# Redesigning a minibinder against an Asp23/Gls24 family protein

The target is an Asp23/Gls24 family envelope stress response protein from Tissierellia.

Target sequence: MEFNNELGKVSINPVVVKTIVANVLRESYGVSGLANVSPKDGIYQLLGWDNSSKGVHVALKDNNIFIDLHIVVQYGIKISTVCENVIENVKYNVENLTGLKVKSVNVNVQGIKVEGN

Starting binder sequence: MSDIELLSKRENPDGSRTYRFRYRGRLYKAILYPDGYVLLFSLENFKARGYDVDPEDLLQAVIREFLRYIREEEQ

Here is the predicted structure of the unmutated complex.
């Protein structure tokens, strides 16, 4: 979501928010990536980190940010711990870098990745 | 004996195979790559409001049962 400040002093492009979130997730232990999920089209796929912002859904309403994520986690990790850390770190980094309040972070664990060999 | 109910299997152009199956009443999609790498997706939506996932043991059981199913299929 994109909004403009008429004075031009603060402008938050939703792409900026998505990029912040993707970077947080890239450094999050136990997160293998973001999923592109389109049940209508039957699409369920793991996104590469260079394309991961597609898996971050952002809404901005009344200066509040709403974030919805679909993640793929690493096999053998504590999923609950991973999710709690993702929520906390996403909220912290987005709020600090944008100055806007994050009203919600919803994490959907969509899949598991098992390494080869 | 596997509890996997295979619904479909498709060979993909990149050499991977996509399996759709049911396990304990829930639908899954697994992609098996030539190097043995596996991605497993749950196809039935659930929201992690914080984190709301299949019980951790169930997801691990699903992937273990799928890997066993694949090894038996190869024999």
């Amino acid at each position: 979501m994109e909004f403009n400040n008429e004075l031009g002093k603060v402008s938050i492009n939703p792409v900026v928010v998505k990029t912040i979130v993707a970077n947080v997730l890239r450094e999050s232990y136990g997160v293998s990536g973001l999923a592109n999920v389109s049940p209508k089209d039957g699409i369920y796929q793991l996104l590469g980190w260079d394309n991961s912002s597609k898996g971050v859904h952002v809404a901005l309403k009344d200066n509040n940010i709403f974030i919805d994520l679909h993640i793929v986690v690493q096999y053998g990790i504590k999923i609950s711990t991973v999710c709690e850390n993702v929520i906390e770190n996403v909220k912290y980094n987005v709020e600090n870098l944008t100055g806007l309040k994050v009203k919600s972070v919803n994490v959907n664990v969509q899949g598991i990745k098992v390494e080869g060999n | 004996m596997s509890d996997i109910e295979l619904l479909s299997k498709r060979e993909n152009p990149d050499g991977s195979r996509t399996y759709r199956f049911r396990y304990r009443g829930r639908l899954y999609k697994a992609i098996l790559y030539p190097d043995g790498y596996v991605l497993l997706f749950s196809l039935e939506n659930f929201k992690a409001r914080g984190y709301d996932v299949d019980p951790e043991d169930l997801l691990q059981a699903v992937i273990r049962e799928f890997l066993r199913y694949i090894r038996e299929e190869e024999q």

All structures and outcomes here are computed predictions, plausible but untested by experiment.

## Design 1

The binder takes glutamine in place of Glu56, a helix residue that rests against target Ile79 and hydrogen-bonds to its backbone. Predicted affinity is essentially unchanged. Gln56 bonds to the backbone of target Ile77 and Ile79, while binder Ser42 loses a hydrogen bond to target Gln110, so gain and loss may cancel. The starting binder remains the reference, the best design so far and the basis for the next swap.

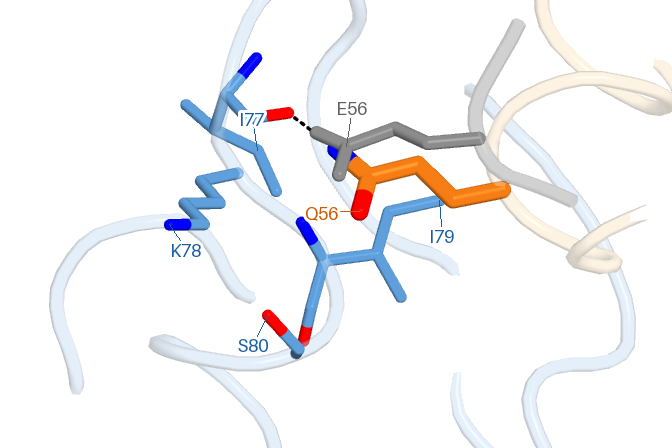
Glutamine in place of Glu56 near target Ile77 and Ile79, with the old side chain gray, the new one orange and target residues blue. In every panel, a dashed line is a polar contact in that particular model; the discussion ignores those that don't recur across predictions.

## Design 2

Asparagine goes in place of Gln60, which leans on target Tyr75 from the same helix. The modelled interaction gets stronger, and this becomes the reference. Asn60 only grazes target Ile77, Ile79 and Ile112, but binder Leu59 now meets target Ile79. The shorter side chain may let the helix settle against this hydrophobic patch.

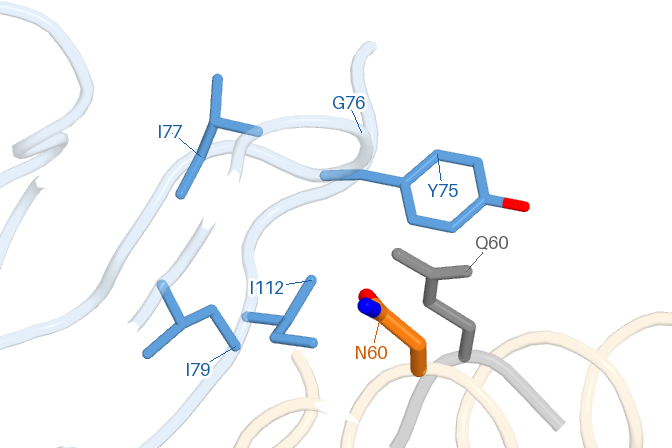
Asparagine in place of Gln60, with target Tyr75, Ile77, Ile79 and Ile112.

## Design 3

Serine is tried in place of Glu56, which now touches target Lys78 and Ile79 and bonds to the backbone of Ile79 and Ser80. Predicted affinity falls, so glutamate stays. The complex cannot be modelled reliably, leaving the new contacts unknown. Serine may simply be too short to reach that backbone.

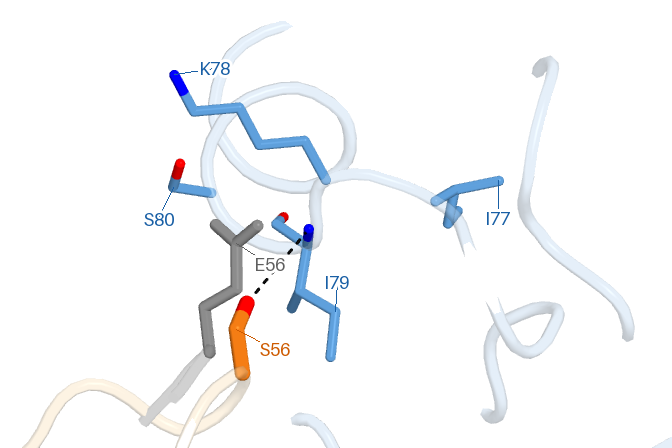
Serine in place of Glu56, beside target Lys78, Ile79 and Ser80.

## Design 4

The binder's fourth strand receives phenylalanine in place of Leu39 and arginine in place of Leu40. Leu39 contacts target Leu46 and Lys113, while Leu40 pairs backbone to backbone with target Ile112. The modelled interaction weakens, and both leucines stay. No trustworthy arrangement of the complex emerges. Added bulk or charge could disturb the strand, but neither swap can be singled out.

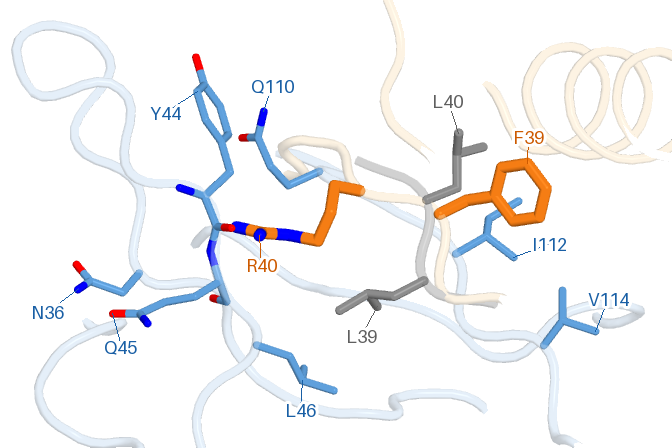
Phenylalanine and arginine in place of Leu39 and Leu40, overlaid on the earlier pose near target Leu46 and Ile112.

## Design 5

Alanine stands in place of Asn45, a loop residue that only brushes target His70, Asn108 and Gln110. Predicted affinity rises, and Ala45 joins the reference. It sits against target Gln110, and binder Arg49 gains a salt bridge with target Glu84. A methyl group probably fits here more easily than an amide with no steady hydrogen-bond partner.

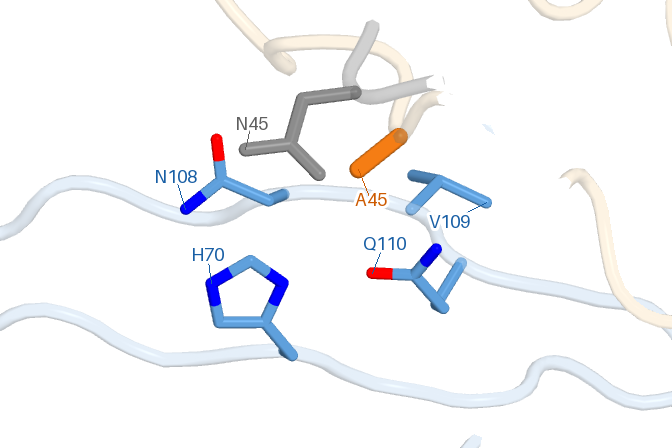
Alanine in place of Asn45, with target His70, Asn108 and Gln110.

## Design 6

This design has phenylalanine in place of Leu43 and glutamate in place of Lys47. Leu43, in the loop, lies against target Tyr44 and bonds to it through its backbone; Lys47 skims target Val107 and Asn108. The modelled interaction gets much weaker, and the pair is dropped.

Phe43 keeps those contacts and adds target Gly42, while Glu47 stays peripheral. However, binder Arg49 loses its salt bridge and Glu56 its bond to target Ile79. Either the ring or the charge reversal may shift the loop.

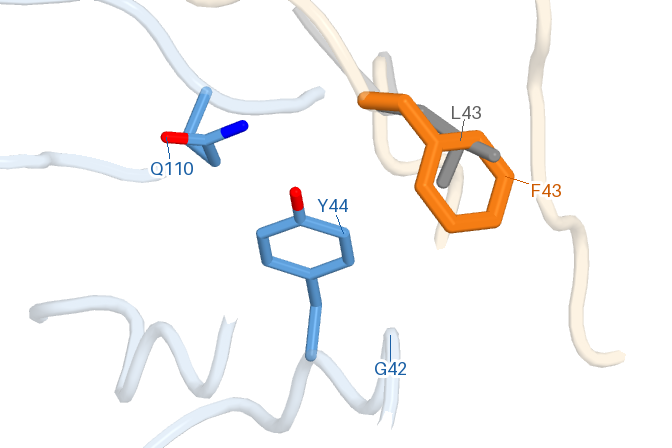
Phenylalanine in place of Leu43, near target Gly42 and Tyr44.

## Design 7

Serine goes in place of Ala45, which rests on target Gln110. Predicted affinity falls sharply, so alanine stays. Ser45 makes only glancing contact with target His70 and Asn108 through Gln110, and binder Asp35 loses its backbone bond to target Asn117. Since asparagine also does worse than alanine, the site seems to prefer a small nonpolar group.

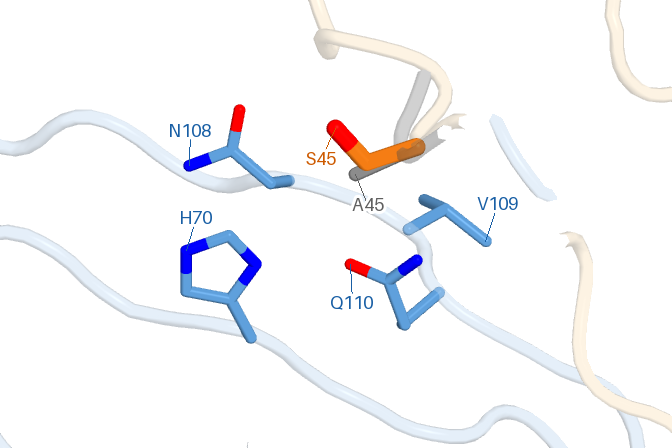
Serine in place of Ala45, with target His70, Asn108 and Gln110.

## Design 8

Tryptophan in place of Val38 accompanies tyrosine in place of Leu59. Val38 touches target Val114 and pairs with its backbone, while Leu59 reaches from the helix to target Val109 and Ile112. The modelled interaction gets weaker, and neither swap is kept.

Both new residues preserve these contacts, and Tyr59 adds a bond to the backbone of target Val109. Yet binder Tyr37 and Ile63 lose target Val114, and Asp35 loses its bond to target Asn117. One or both rings may crowd this end of the interface.

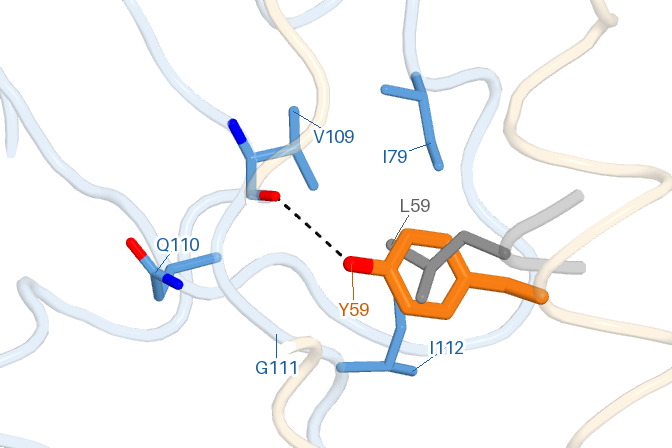
Tyrosine in place of Leu59, beside target Val109 and Ile112.

## Design 9

The swaps are valine in place of Phe41 and arginine in place of Lys47. From the strand, Phe41 contacts target Tyr44, Gln45, Leu46 and Val72; Lys47 lightly touches target Val107 and Asn108. Predicted affinity drops steeply, and the reference stands.

Val41 retains only target Tyr44, and Arg47 remains marginal. Binder Leu43 also loses its bond to target Tyr44, and Ala45 its contact with target Gln110. Removing the ring is a plausible cause, though this pair does not isolate it.

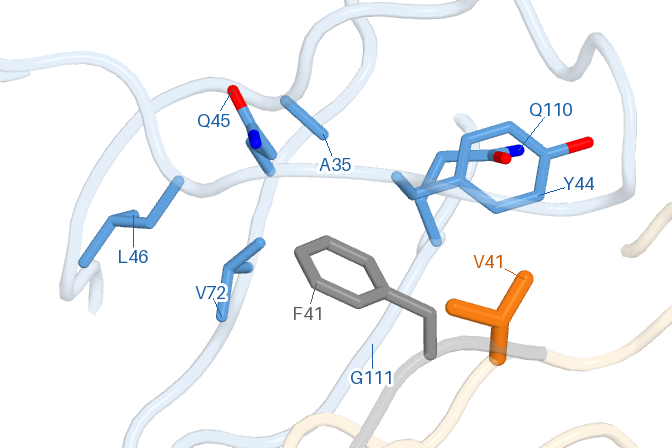
Valine in place of Phe41, among target Tyr44, Gln45, Leu46 and Val72.

## Design 10

Glycine is tried in place of Phe46, a loop residue whose backbone pairs with target Val109. The modelled interaction weakens, so phenylalanine stays. The pairing disappears, Gly46 merely grazes target Asn108, and binder Ala45 and Ala48 lose target Gln110 and Cys83, respectively. Although the bond belongs to the backbone, the side chain may hold the loop in shape to form it.

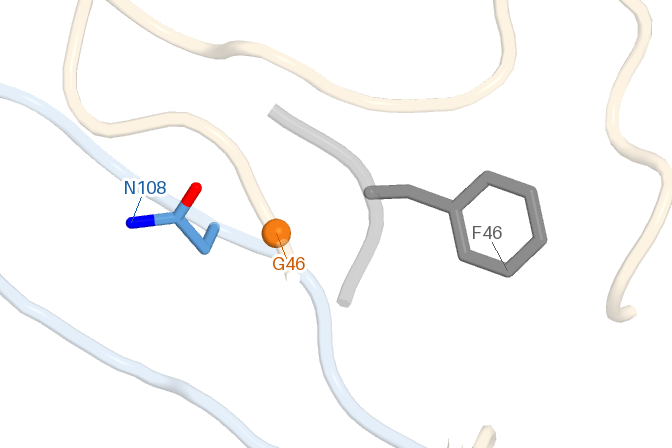
Glycine in place of Phe46 near target Asn108, with the old binder overlaid on the new pose.

## Design 11

Glutamine again goes in place of Glu56, now alongside Asn60 and Ala45. The glutamate touches target Lys78 and Ile79 and bonds to the backbone of Ile79 and Ser80. Predicted affinity rises greatly, making this the reference.

Gln56 bonds to the backbone of target Ile77 and Ile79, and binder Asn60 gains contact with target Tyr75. An amide can both donate and accept hydrogen bonds, which suits exposed backbone. The same bonds bring no gain in Design 1, so the benefit appears to depend on one or both intervening swaps.

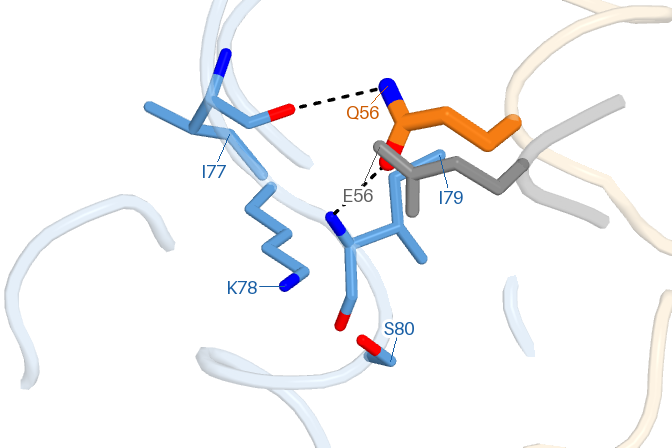
Glutamine in place of Glu56, with target Ile77 through Ser80.

## Design 12

Leucine stands in place of Phe41, whose ring meets target Tyr44, Gln45, Leu46 and Val72. The modelled interaction gets weaker, and the swap is discarded. Leu41 reaches target Tyr44 and Gln45 but misses Leu46 and Val72. Hydrophobic character alone seems insufficient without the ring's breadth.

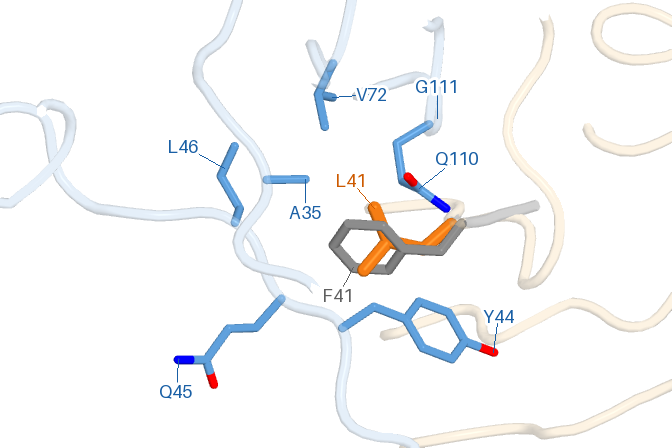
Leucine in place of Phe41, among target Tyr44, Gln45, Leu46 and Val72.

## Design 13

Proline in place of Asp35 comes with leucine in place of Phe46. In this reference, loop residue Asp35 only brushes target Gly116 and Asn117, while Phe46 pairs with the backbone of target Val109. Predicted affinity falls a long way, and both swaps are dropped.

Pro35 has no lasting target contact. Binder Leu46 keeps the backbone pairing, but Ala45 loses target Gln110, Val38 its packing against target Val114, and Arg49 its salt bridge. New contacts, including a backbone bond from binder Gly36 to target Gly116, apparently do not compensate. Either swap could be reshaping its loop.

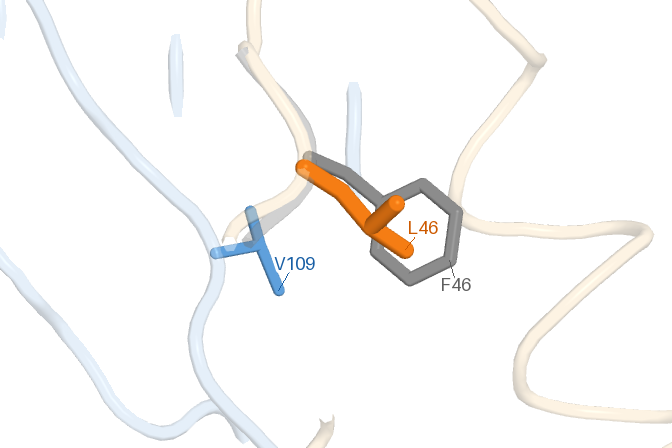
Leucine in place of Phe46, beside target Val109.

## Design 14

The binder takes glycine in place of Tyr37 and isoleucine in place of Leu43. Tyr37, on the strand, lies against target Lys113; Leu43 touches and hydrogen-bonds to target Tyr44. The modelled interaction strengthens, and both swaps enter the reference.

Gly37 skims target Val114 through Gly116, and binder Asp35 settles against that glycine. Binder Ile43 keeps target Tyr44 and adds a bond from its own backbone to target Gln110. Removing the ring may allow a closer approach, or isoleucine's branching may steady the loop; their shares are unknown.

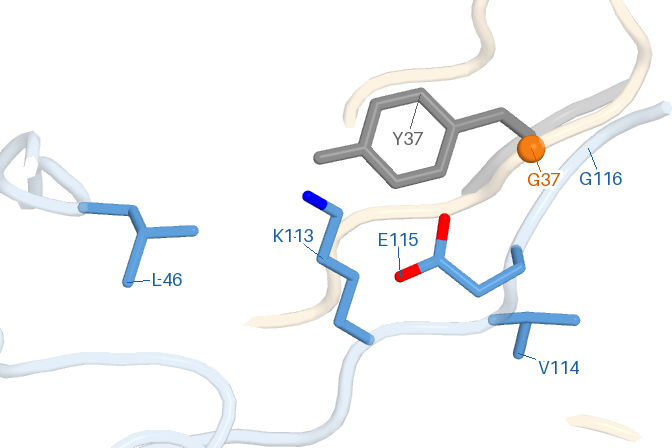
Glycine in place of Tyr37, near target Lys113 through Gly116.

## Design 15

Glycine in place of Leu39 is combined with leucine in place of Phe46. Leu39 contacts target Leu46, and Phe46 bonds to the backbone of target Val109. Predicted affinity falls heavily, leaving the reference unchanged.

Gly39 hardly reaches target Ile112 and Lys113. The new leucine keeps the backbone bond, but binder Asp35, Val38 and Ala45 lose packing contacts. The Val38 and Ala45 losses echo Design 13, casting suspicion on the shared swap, though removing the Leu39 side chain may also matter.

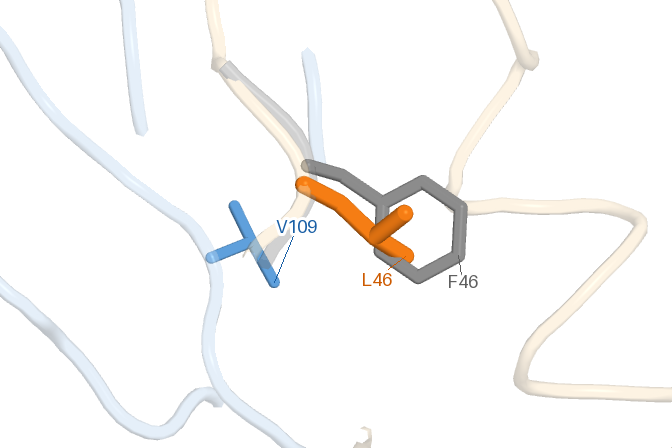
Leucine in place of Phe46, with target Val109.

## Design 16

Tyrosine goes in place of Leu39, which rests on target Leu46. The modelled interaction becomes far weaker, so leucine stays. Tyr39 adds target Val72 and Lys113, but binder Phe41 loses target Tyr44 and Gln45, and Val38 its packing against target Val114. The ring seems to gain contacts at its neighbours' expense.

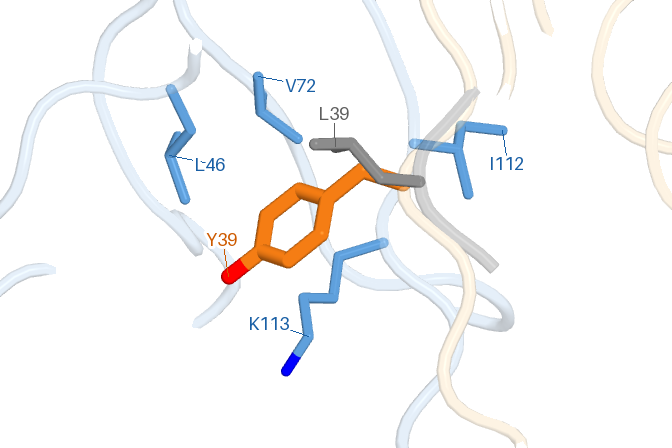
Tyrosine in place of Leu39, near target Leu46, Val72 and Lys113.

## Design 17

Tryptophan is tried in place of Leu39, at the same contact with target Leu46. Predicted affinity falls, and the reference holds. Trp39 spans target Ser32, Leu46, Val72 and Lys113, while binder Val38 again loses its packing against target Val114. Binder Phe41 keeps its contacts, which may explain why this larger ring costs less than tyrosine.

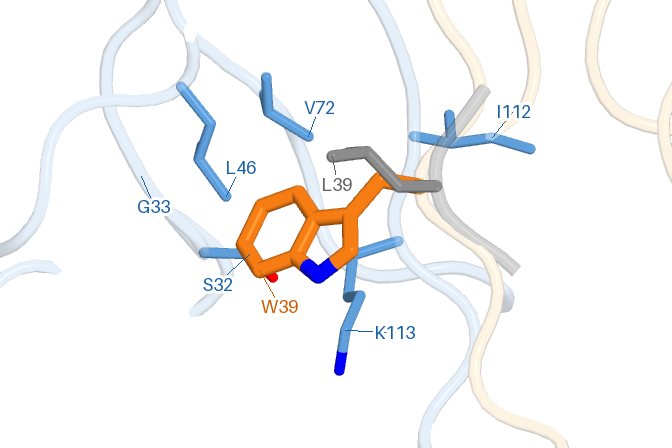
Tryptophan in place of Leu39, with target Ser32, Leu46, Val72 and Lys113.

## Design 18

Asparagine stands in place of Phe41, which covers target Tyr44, Gln45 and Leu46. The modelled interaction weakens greatly, and phenylalanine is retained. Asn41 bonds instead to the backbone of target Asp41 and Ile43, while the binder's Lys29 and Ile43 lose their bonds to target Tyr44. The new polar contacts probably cannot replace the ring's packing and its support for nearby residues.

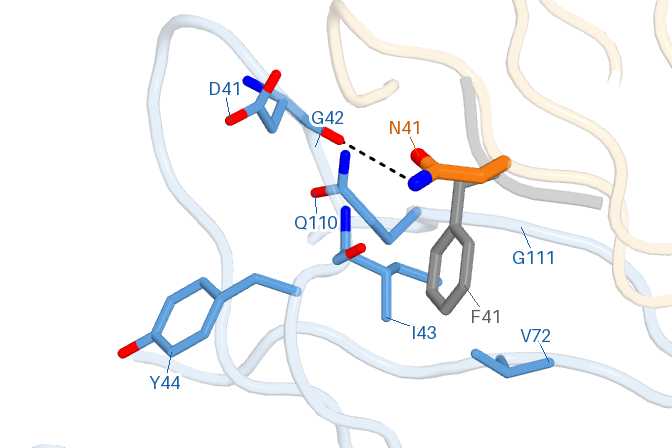
Asparagine in place of Phe41, beside target Asp41 through Tyr44.

## Design 19

Arginine goes in place of Ala48, a loop residue that nestles against target Cys83 and Val107 and pairs with the latter's backbone. Predicted affinity declines, so alanine stays. Arg48 trades those contacts for a salt bridge with target Glu84, while binder Arg49 loses its own bridge to that glutamate and its contact with target Ile87. The swap appears to relocate a salt bridge at the cost of a close fit.

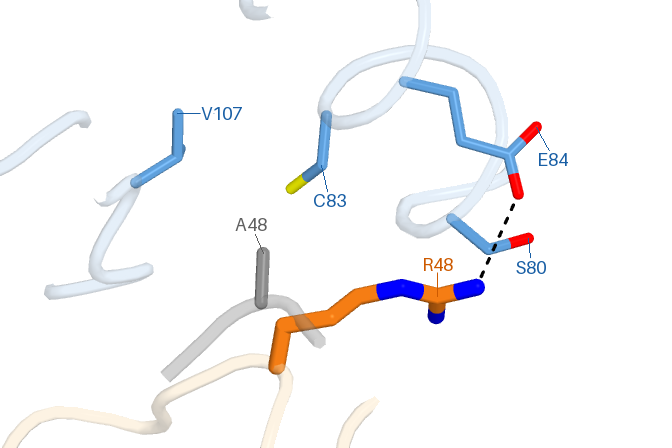
Arginine in place of Ala48, near target Cys83, Glu84 and Val107.

## What the predictions favor

The best binder is Design 14, whose predicted affinity is far above that of the start and whose interface is modelled with confidence. It carries Gly37, Ile43, Ala45, Gln56 and Asn60.

Final sequence: MSDIELLSKRENPDGSRTYRFRYRGRLYKAILYPDGGVLLFSIEAFKARGYDVDPQDLLNAVIREFLRYIREEEQ

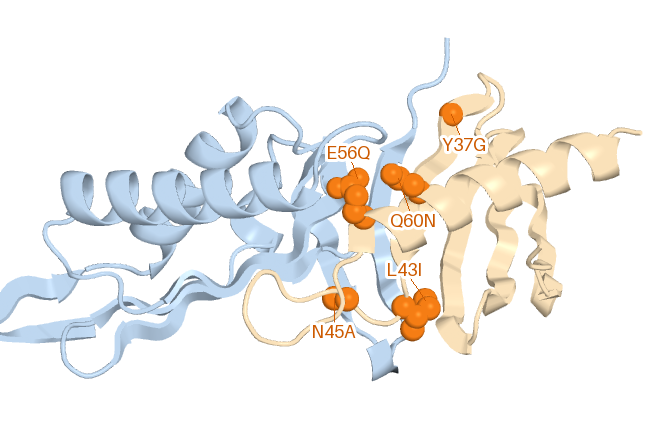
The final complex, with the target pale blue, the binder pale orange and side chains that differ from the start as orange spheres.

The predictions favor a binder whose strand and following loop pair with the target's backbone: binder Val38, Leu40, Ser42, Phe46 and Ala48 meet target Val114, Ile112, Gln110, Val109 and Val107, respectively. Along this stretch, they favor phenylalanine at binder position 41 to cover target Tyr44 through Leu46, and leucine at 39. The loop does best with small, nonpolar alanine at 45 and 48, phenylalanine at 46, and Arg49 bridging to target Glu84. Binder Gly37 and Ile43 are supported only as a pair.

On the helix, the predictions favor glutamine at 56 for the backbone of target Ile77 and Ile79, in the company of binder Asn60 and Ala45. Asn60 sits against target Tyr75, while the binder's hydrophobic Leu59 and Ile63 cover target Ile112.

They disfavor aromatic rings at binder position 39, smaller side chains at 41, polar ones at 45, glycine at 46, arginine at 48 and serine at 56. Above all, they disfavor swaps that add contacts at one position while loosening the backbone pairing and packing around it.